Student: An exposed leucine amid acidic residues marks this site on the Halobacterial output domain-containing protein from Halobacteria.

The target sequence is: MTEDIPQPAPEPYEPGNEVRIYIADDDPDSQHHDTRAVVVDRFKDSLGEETGRTLDAYSYRLKDASTNELLHVQFRHPDLAPFEDE

The starting 94-residue minibinder is: NEEERELKEFKKEVKELKKRLAKEGKELVKELREKAKKSKEGARLLEEGQDLAVDMYKNFDRAIYGEGLSLEQRKEDVMAALMNFAEMKAIAAQ

The predicted pose of the binder on its target:
């Protein structure tokens, strides 16, 4: 059901927040789909101004919640959902 | 070595390309926003254009900052970003 698709948080994540990576199968980074991760850093750029969707501006450096290893790529806000057991 | 120098120059060139296309993309989204005011079809086109802009940034950023990628893979990412931009232009022209 489309209603069960995790949605991005309505506000920027903060370091220490737990998230779930939810990205399409055809994304080059899809190997990380469904990974539980912890936000390490947050970055902001001009994409939110360019699209007019404020949250598009945010990218995150994440670490795998199980292994505590940093992920090699950063993820955009739309690709992340809150982890509900947080 | 030569490979490291080539990669560094590639990243520099891609960063400049990203800047130029980001400015143009912002104007395309403005055009789409005007269409969105006029119709539901315009609103769908705006959302599609916004999503394409996000994809363009993801592809450029992977080409520049991605770890463990070959120069050839990074060039493929740049081509994908250029396709995202071309689609934005096509949508805005509708």
């Amino acid at each position: 059901m489309t209603e069960d698709i995790p949605q991005p948080a309505p506000e920027p994540y903060e370091p220490g927040n737990e998230v779930r990576i939810y990205i399409a199968d055809d994304d080059p980074d899809s190997q990380h789909h469904d990974t539980r991760a912890v936000v390490v850093d947050r970055f902001k750029d001009s994409l939110g101004e360019e699209t007019g969707r404020t949250l598009d501006a945010y990218s995150y450096r994440l670490k795998d919640a199980s292994t505590n290893e940093l992920l090699h790529v950063q993820f955009r806000h739309p690709d992340l959902a809150p982890f509900e057991d947080e | 070595n030569e490979e490291e120098r080539e990669l560094k120059e590639f990243k520099k060139e891609v960063k400049e390309l990203k800047k130029r296309l980001a400015k143009e993309g912002k104007e395309l989204v403005k055009e789409l926003r005007e269409k969105a005011k006029k119709s539901k079809e315009g609103a769908r086109l705006l959302e599609e254009g916004q999503d394409l802009a996000v994809d363009m940034y993801k592809n450029f950023d992977r080409a520049i900052y991605g770890e463990g990628l070959s120069l050839e893979q990074r060039k493929e990412d740049v081509m994908a970003a250029l396709m995202n931009f071309a689609e934005m232009k096509a949508i805005a022209a509708q």

How do they meet?

Tutor: All structures and binding effects here are computed predictions, not experimental findings. The binder's second helix lays V54 and Y57 against that leucine, target L47. Binder K58 pairs with target D27 and D79, and binder R62 with target D29.

Student: Is R33M, in the first round, affinity-enhancing, affinity-reducing or neutral?

Tutor: Neutral, by prediction, so the start remains the current lead. On the first helix, arginine hydrogen-bonds to the backbone of target T51, which methionine only grazes. That bond seems dispensable.

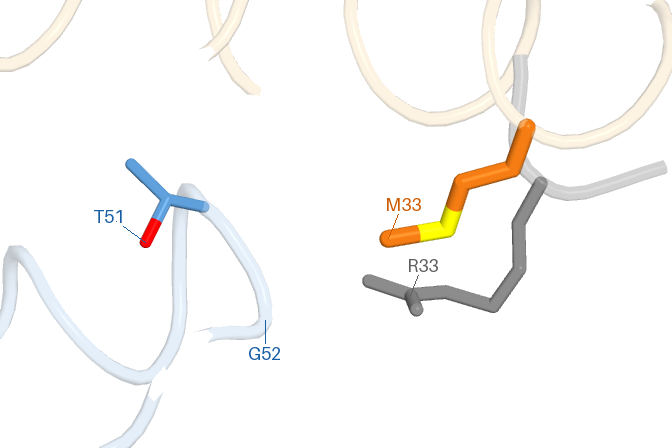
R33M beside target T51 and G52, with the old side chain gray, the new one orange and target residues blue. The close-ups each come from a single predicted structure, whose polar contacts are dashed; only those that persist from model to model count as bonds in the text.

Student: What do K26L, R33E, E47H and D61P together do to affinity?

Tutor: They lower it sharply in the model, which finds no reliable binding arrangement. Beforehand, binder K26 touches target E50 and binder D61 pairs with target R76. Proline may disrupt the second helix, though no edit is isolated.

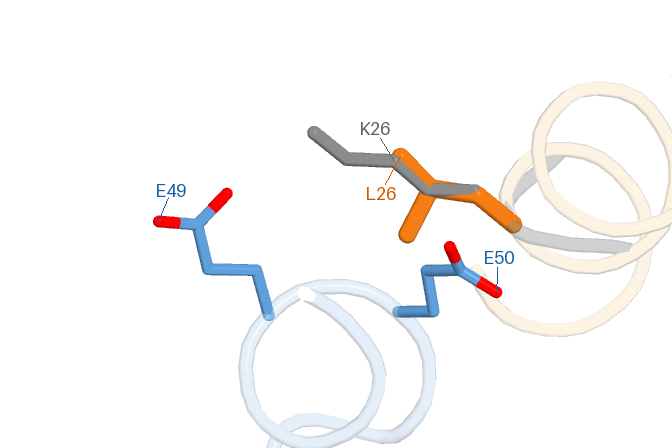
K26L near target E49 and E50, with the variant overlaid on the earlier pose.

Student: Y57Q would impair recognition of the target. True?

Tutor: True, as predicted. Tyrosine rests against target D45, L47 and E50 and hydrogen-bonds to target S46 and E50. Glutamine keeps only the leucine contact, suggesting that this surface suits a broad ring.

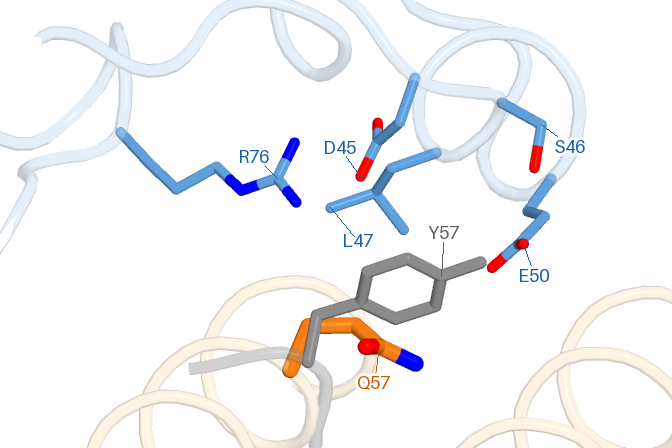
Y57Q with target D45, S46, L47, E50 and R76.

Student: Does R33L bind more poorly than the current lead, as my colleague thinks?

Tutor: No, predicted binding is comparable, and the edit is set aside. Leucine makes no lasting target contact, so arginine's hydrogen bond again looks optional.

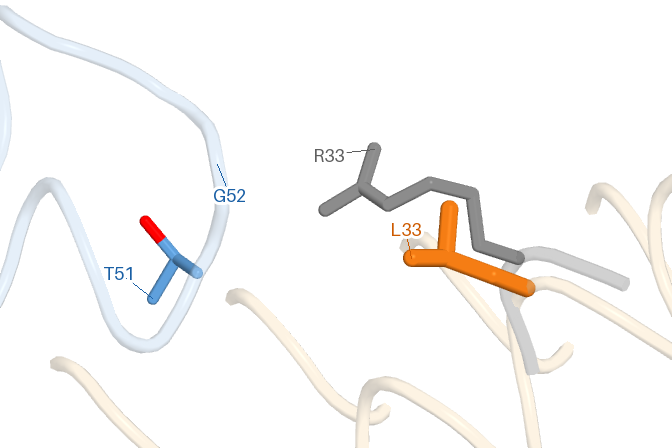
R33L beside target T51 and G52.

Student: After Q50H, does binding go down?

Tutor: Yes, modelled binding drops. On the second helix, glutamine touches target T51 and R53 and bonds to the threonine's backbone. Histidine merely touches the threonine, and binder D51 loses its salt bridge to target R53. Perhaps the stiffer ring cannot reach that backbone.

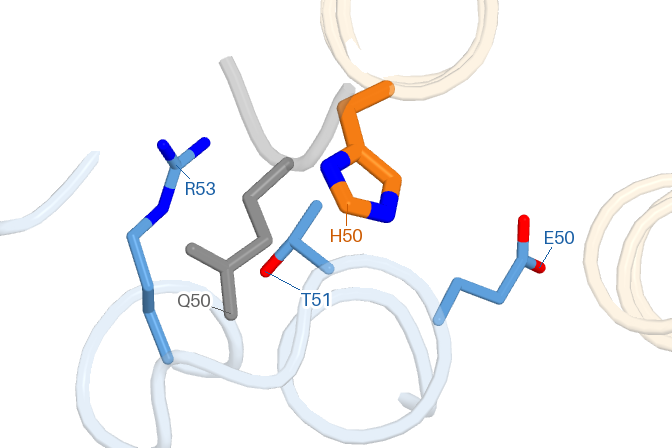
Q50H with target E50, T51 and R53.

Student: How would you classify N59Y?

Tutor: As affinity-enhancing in the prediction, and it becomes the current lead. Asparagine has no stable partner, whereas tyrosine reaches from the second helix to target P28. Aromatic faces sit well against proline rings, which may explain the gain. Binder loop residue E67 also gains a backbone hydrogen bond with target H72.

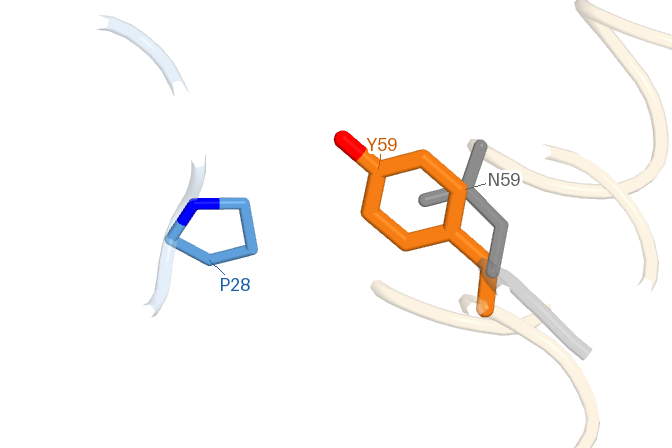
N59Y beside target P28.

Student: What do M56G, K58Y and R62Y do to affinity?

Tutor: They greatly lower predicted affinity, leaving no trustworthy pose. The tyrosines remove the charges that pair with target D27, D29 and D79, and glycine may loosen the second helix. Any of these could contribute.

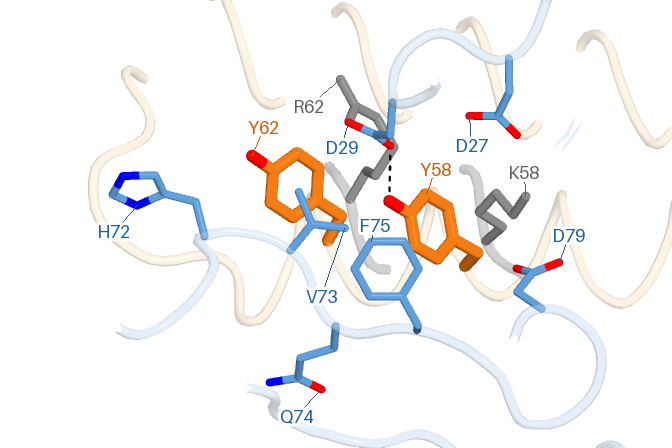
K58Y and R62Y amid target residues including D27, D29, V73 and D79.

Student: Q50R, A53L and E76F would impair recognition. True?

Tutor: Not true; recognition is predicted to improve, and all three join the current lead. Binder L53 settles against target L47, E50 and T51, which alanine hardly reaches. Binder R50 keeps the backbone bond to target T51 despite the like charge of target R53, which now pairs with binder E47. Binder F76, on the third helix, has no steady contact. Fuller packing is a plausible cause, but the credit is shared.

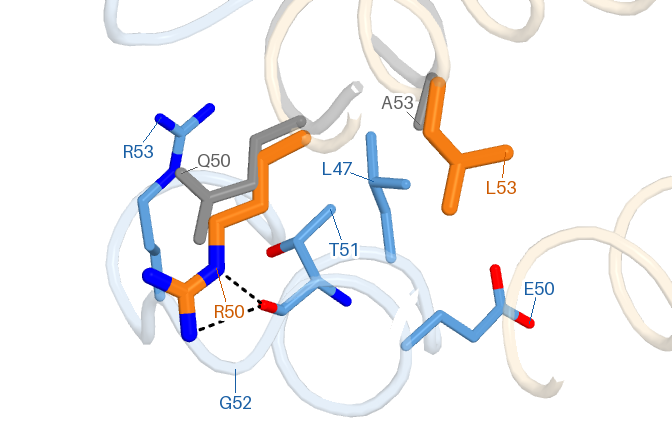
Q50R and A53L with target L47, E50, T51, G52 and R53.

Student: My colleague expects poorer binding from K58M, R62Y, E67K and L69Y. Do you agree?

Tutor: Yes, computed binding is far poorer. Binder Y62 and Y69 both contact target D29 and V73, and binder K67 keeps the backbone bond to target H72. That apparently cannot replace the salt bridges lost at binder positions 58 and 62.

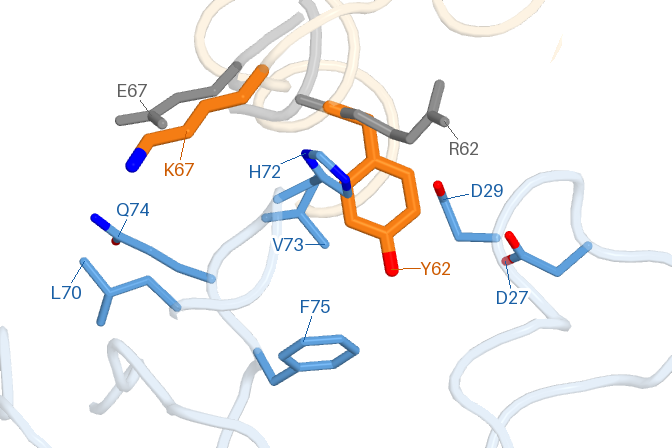
R62Y and E67K near target residues including D29, H72 and V73.

Student: With Y57W, D77S, M79R and K89I, does binding go down?

Tutor: No, predicted binding goes up, and all four enter the current lead. Tryptophan gives up tyrosine's hydrogen bond to target E50 but spans target D45, L47 and E50. Binder Y59 gains a hydrogen bond to target D27. The other edits, on the third helix, make no lasting target contact, so the larger ring is a likely but unproven cause.

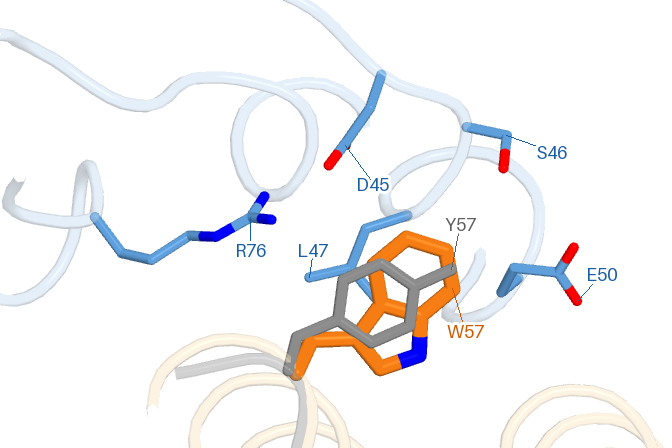
Y57W with target D45, S46, L47, E50 and R76.

Student: How do you classify L53N, V54Y, K58E and R62H together?

Tutor: Strongly affinity-reducing in the model, with no dependable pose. Binder L53 and V54 normally flank target L47, where a polar or much bulkier replacement may fit badly. Glutamate at binder position 58 would probably repel target D27 and D79.

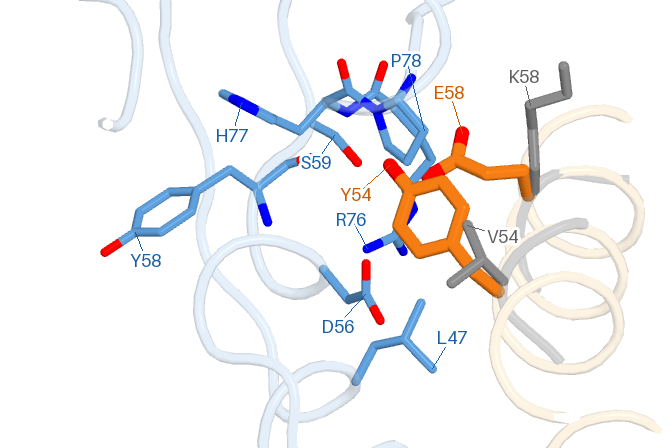
V54Y and K58E overlaid on the earlier pose, near target residues including L47, D56, R76 and P78.

Student: What happens to affinity with K26Y, D51P and Y59F?

Tutor: It is predicted to fall. Binder Y26 still touches target E50, but proline forfeits the salt bridge to target R53 and may strain the second helix. Phenylalanine stays against target P28 yet lacks the hydroxyl that bonds to target D27. This round cannot separate those losses.

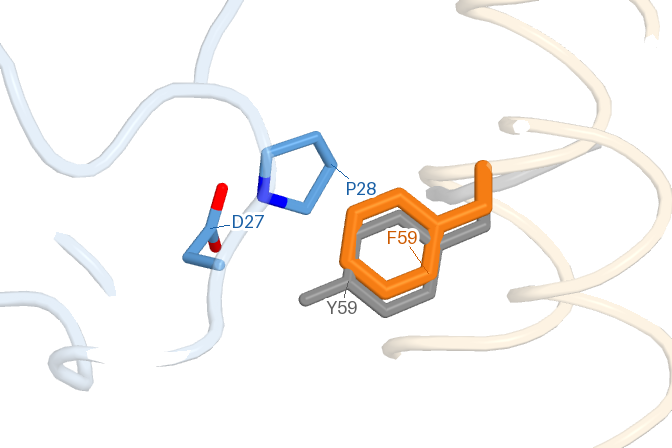
Y59F beside target D27 and P28.

Student: D61N would impair recognition. True?

Tutor: Not true; modelled recognition holds steady, and the current lead keeps aspartate. That residue pairs with target R76 but also lies near target D45, so removing its charge may cancel an attraction and a repulsion together.

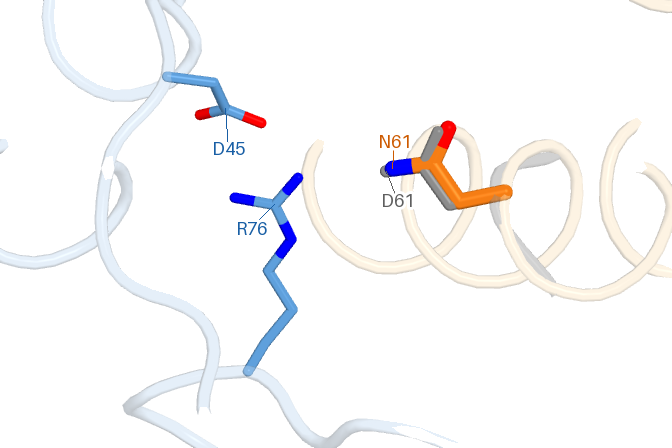
D61N with target D45 and R76.

Student: Is Y59N a poorer binder, as my colleague suspects?

Tutor: Yes, far poorer by prediction. Asparagine loses the bond to target D27 and scarcely reaches target P28. Binder F76, which touches that proline in the current lead, loses its contact too. As a single edit, this supports a direct role for the tyrosine.

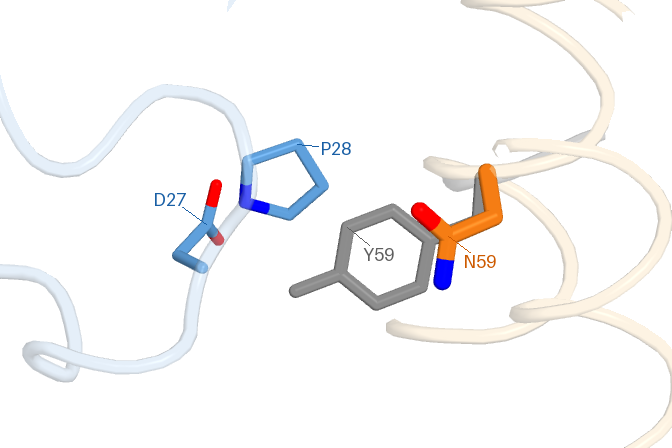
Y59N beside target D27 and P28.

Student: After E47D, R50E and W57V, does binding drop?

Tutor: Yes, steeply in the model. Binder E50 gains a salt bridge to target R53, but the shorter binder D47 loses one, and the backbone bond to target T51 disappears. Valine touches only target L47, so reduced coverage probably contributes, as with Y57Q.

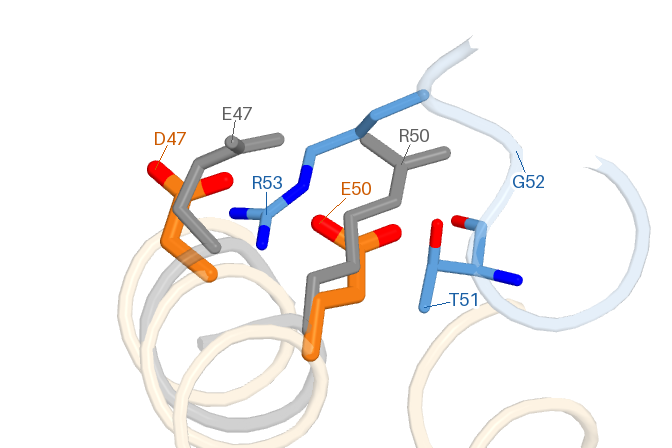
R50E and E47D with target T51, G52 and R53.

Student: Are L53Y, K58E and R62L enhancing, reducing or neutral as a set?

Tutor: Heavily affinity-reducing, by prediction, and no convincing complex forms. Tyrosine may crowd leucine's place against target L47, E50 and T51, while the other edits remove the positive partners of target D27, D29 and D79.

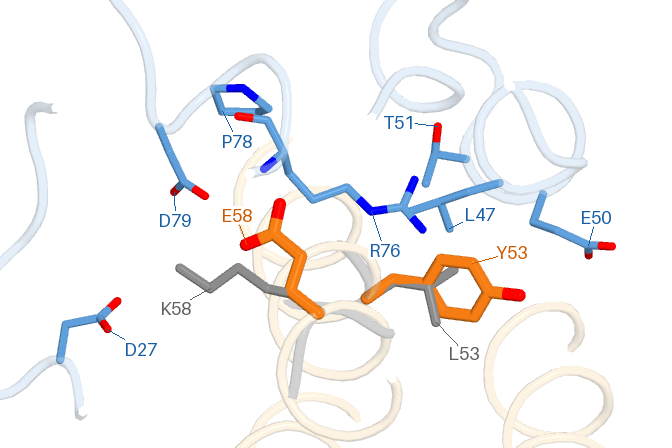
K58E and L53Y overlaid on the earlier pose, near target residues including D27, L47, T51 and D79.

Student: What does R62K do to affinity?

Tutor: It lowers predicted affinity greatly. Lysine keeps the salt bridge to target D29 and trades contact with target P28 for target V73, while binder K58 leaves target R76. These small shifts don't explain so large a drop.

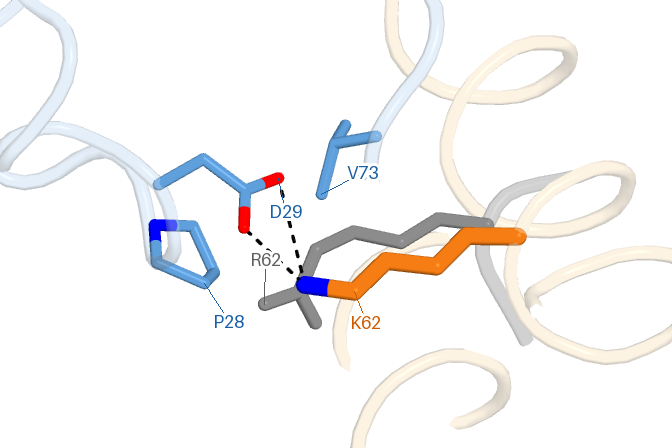
R62K with target P28, D29 and V73.

Student: R62W would impair recognition. True?

Tutor: Not true; recognition is predicted to stay level, and the current lead keeps arginine. Tryptophan loses the salt bridge but lies against target D29, V73 and F75 and bonds to the backbone of target Q74. Broad contact may substitute for charge here. Binder K58 again leaves target R76, so that loss alone cannot account for the previous round.

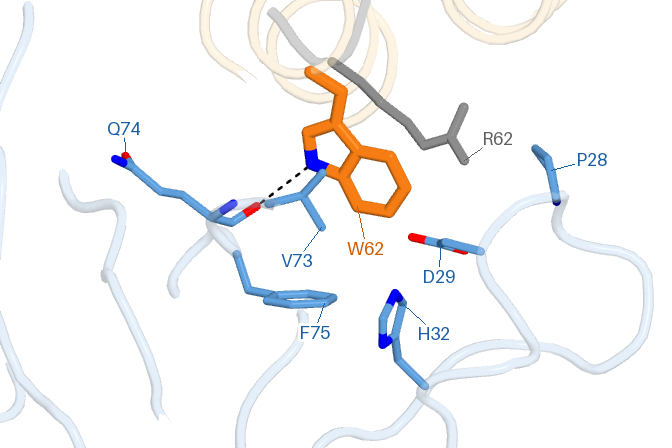
R62W with target P28, D29, H32, V73, Q74 and F75.

Student: My colleague thinks W57Y, Y59E and F76R weaken binding. What is your opinion?

Tutor: The prediction agrees, by a wide margin. Binder Y57 regains its bond to target E50 but loses contact with target D45. Binder E59 and R76 largely abandon target P28, and the glutamate brings negative charge near target D27, which is probably unfavorable.

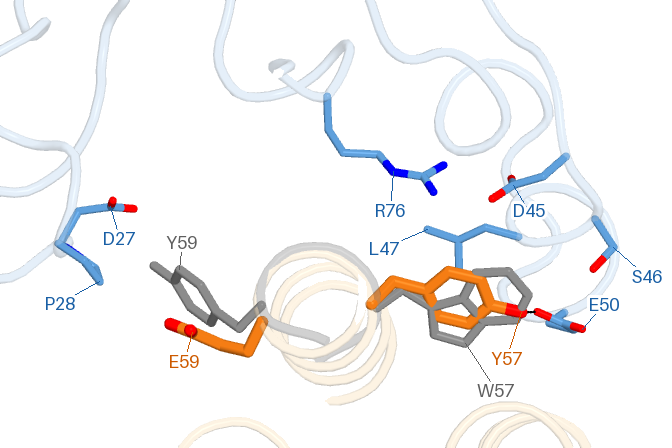
W57Y and Y59E with target residues including D27, P28, D45, L47 and E50.

Student: Which design comes out best overall?

Tutor: The one from round ten, predicted to bind far better than the start. It carries Q50R, A53L, Y57W, N59Y, E76F, D77S, M79R and K89I.

Its sequence is: NEEERELKEFKKEVKELKKRLAKEGKELVKELREKAKKSKEGARLLEEGRDLLVDMWKYFDRAIYGEGLSLEQRKFSVRAALMNFAEMIAIAAQ

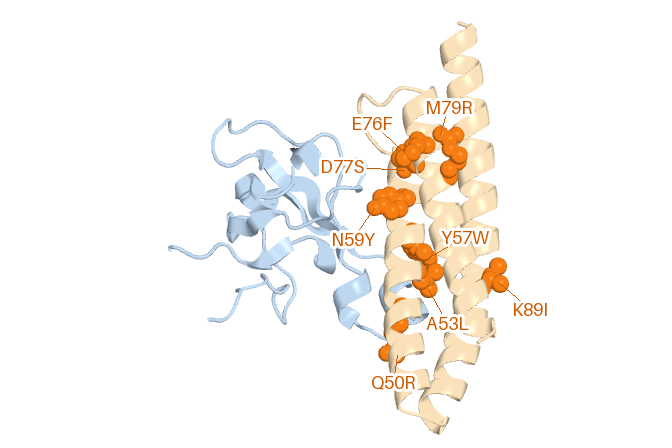
The final complex, with the target pale blue, the binder pale orange and side chains that differ from the start as orange spheres.

Student: So what does this target want from a binder?

Tutor: The predictions favor an intact second helix carrying most of the interface. Around target L47, they favor aliphatic side chains at binder positions 53 and 54 and a large aromatic at 57. Against target D27 and P28, they favor tyrosine at binder position 59, the best-isolated gain.

They also favor lysine at binder position 58 for target D27 and D79, and acids at binder positions 47 and 51 for target R53, though that evidence comes from combined edits. Binder position 50 suits glutamine or arginine reaching the backbone of target T51, and binder position 62 suits arginine or tryptophan. The charges at binder positions 33 and 61 appear optional.

In the binder, the predictions argue against histidine at 50, smaller side chains at 57 or 59 and lysine at 62, and more tentatively against an acid at 58 and proline or glycine within the second helix.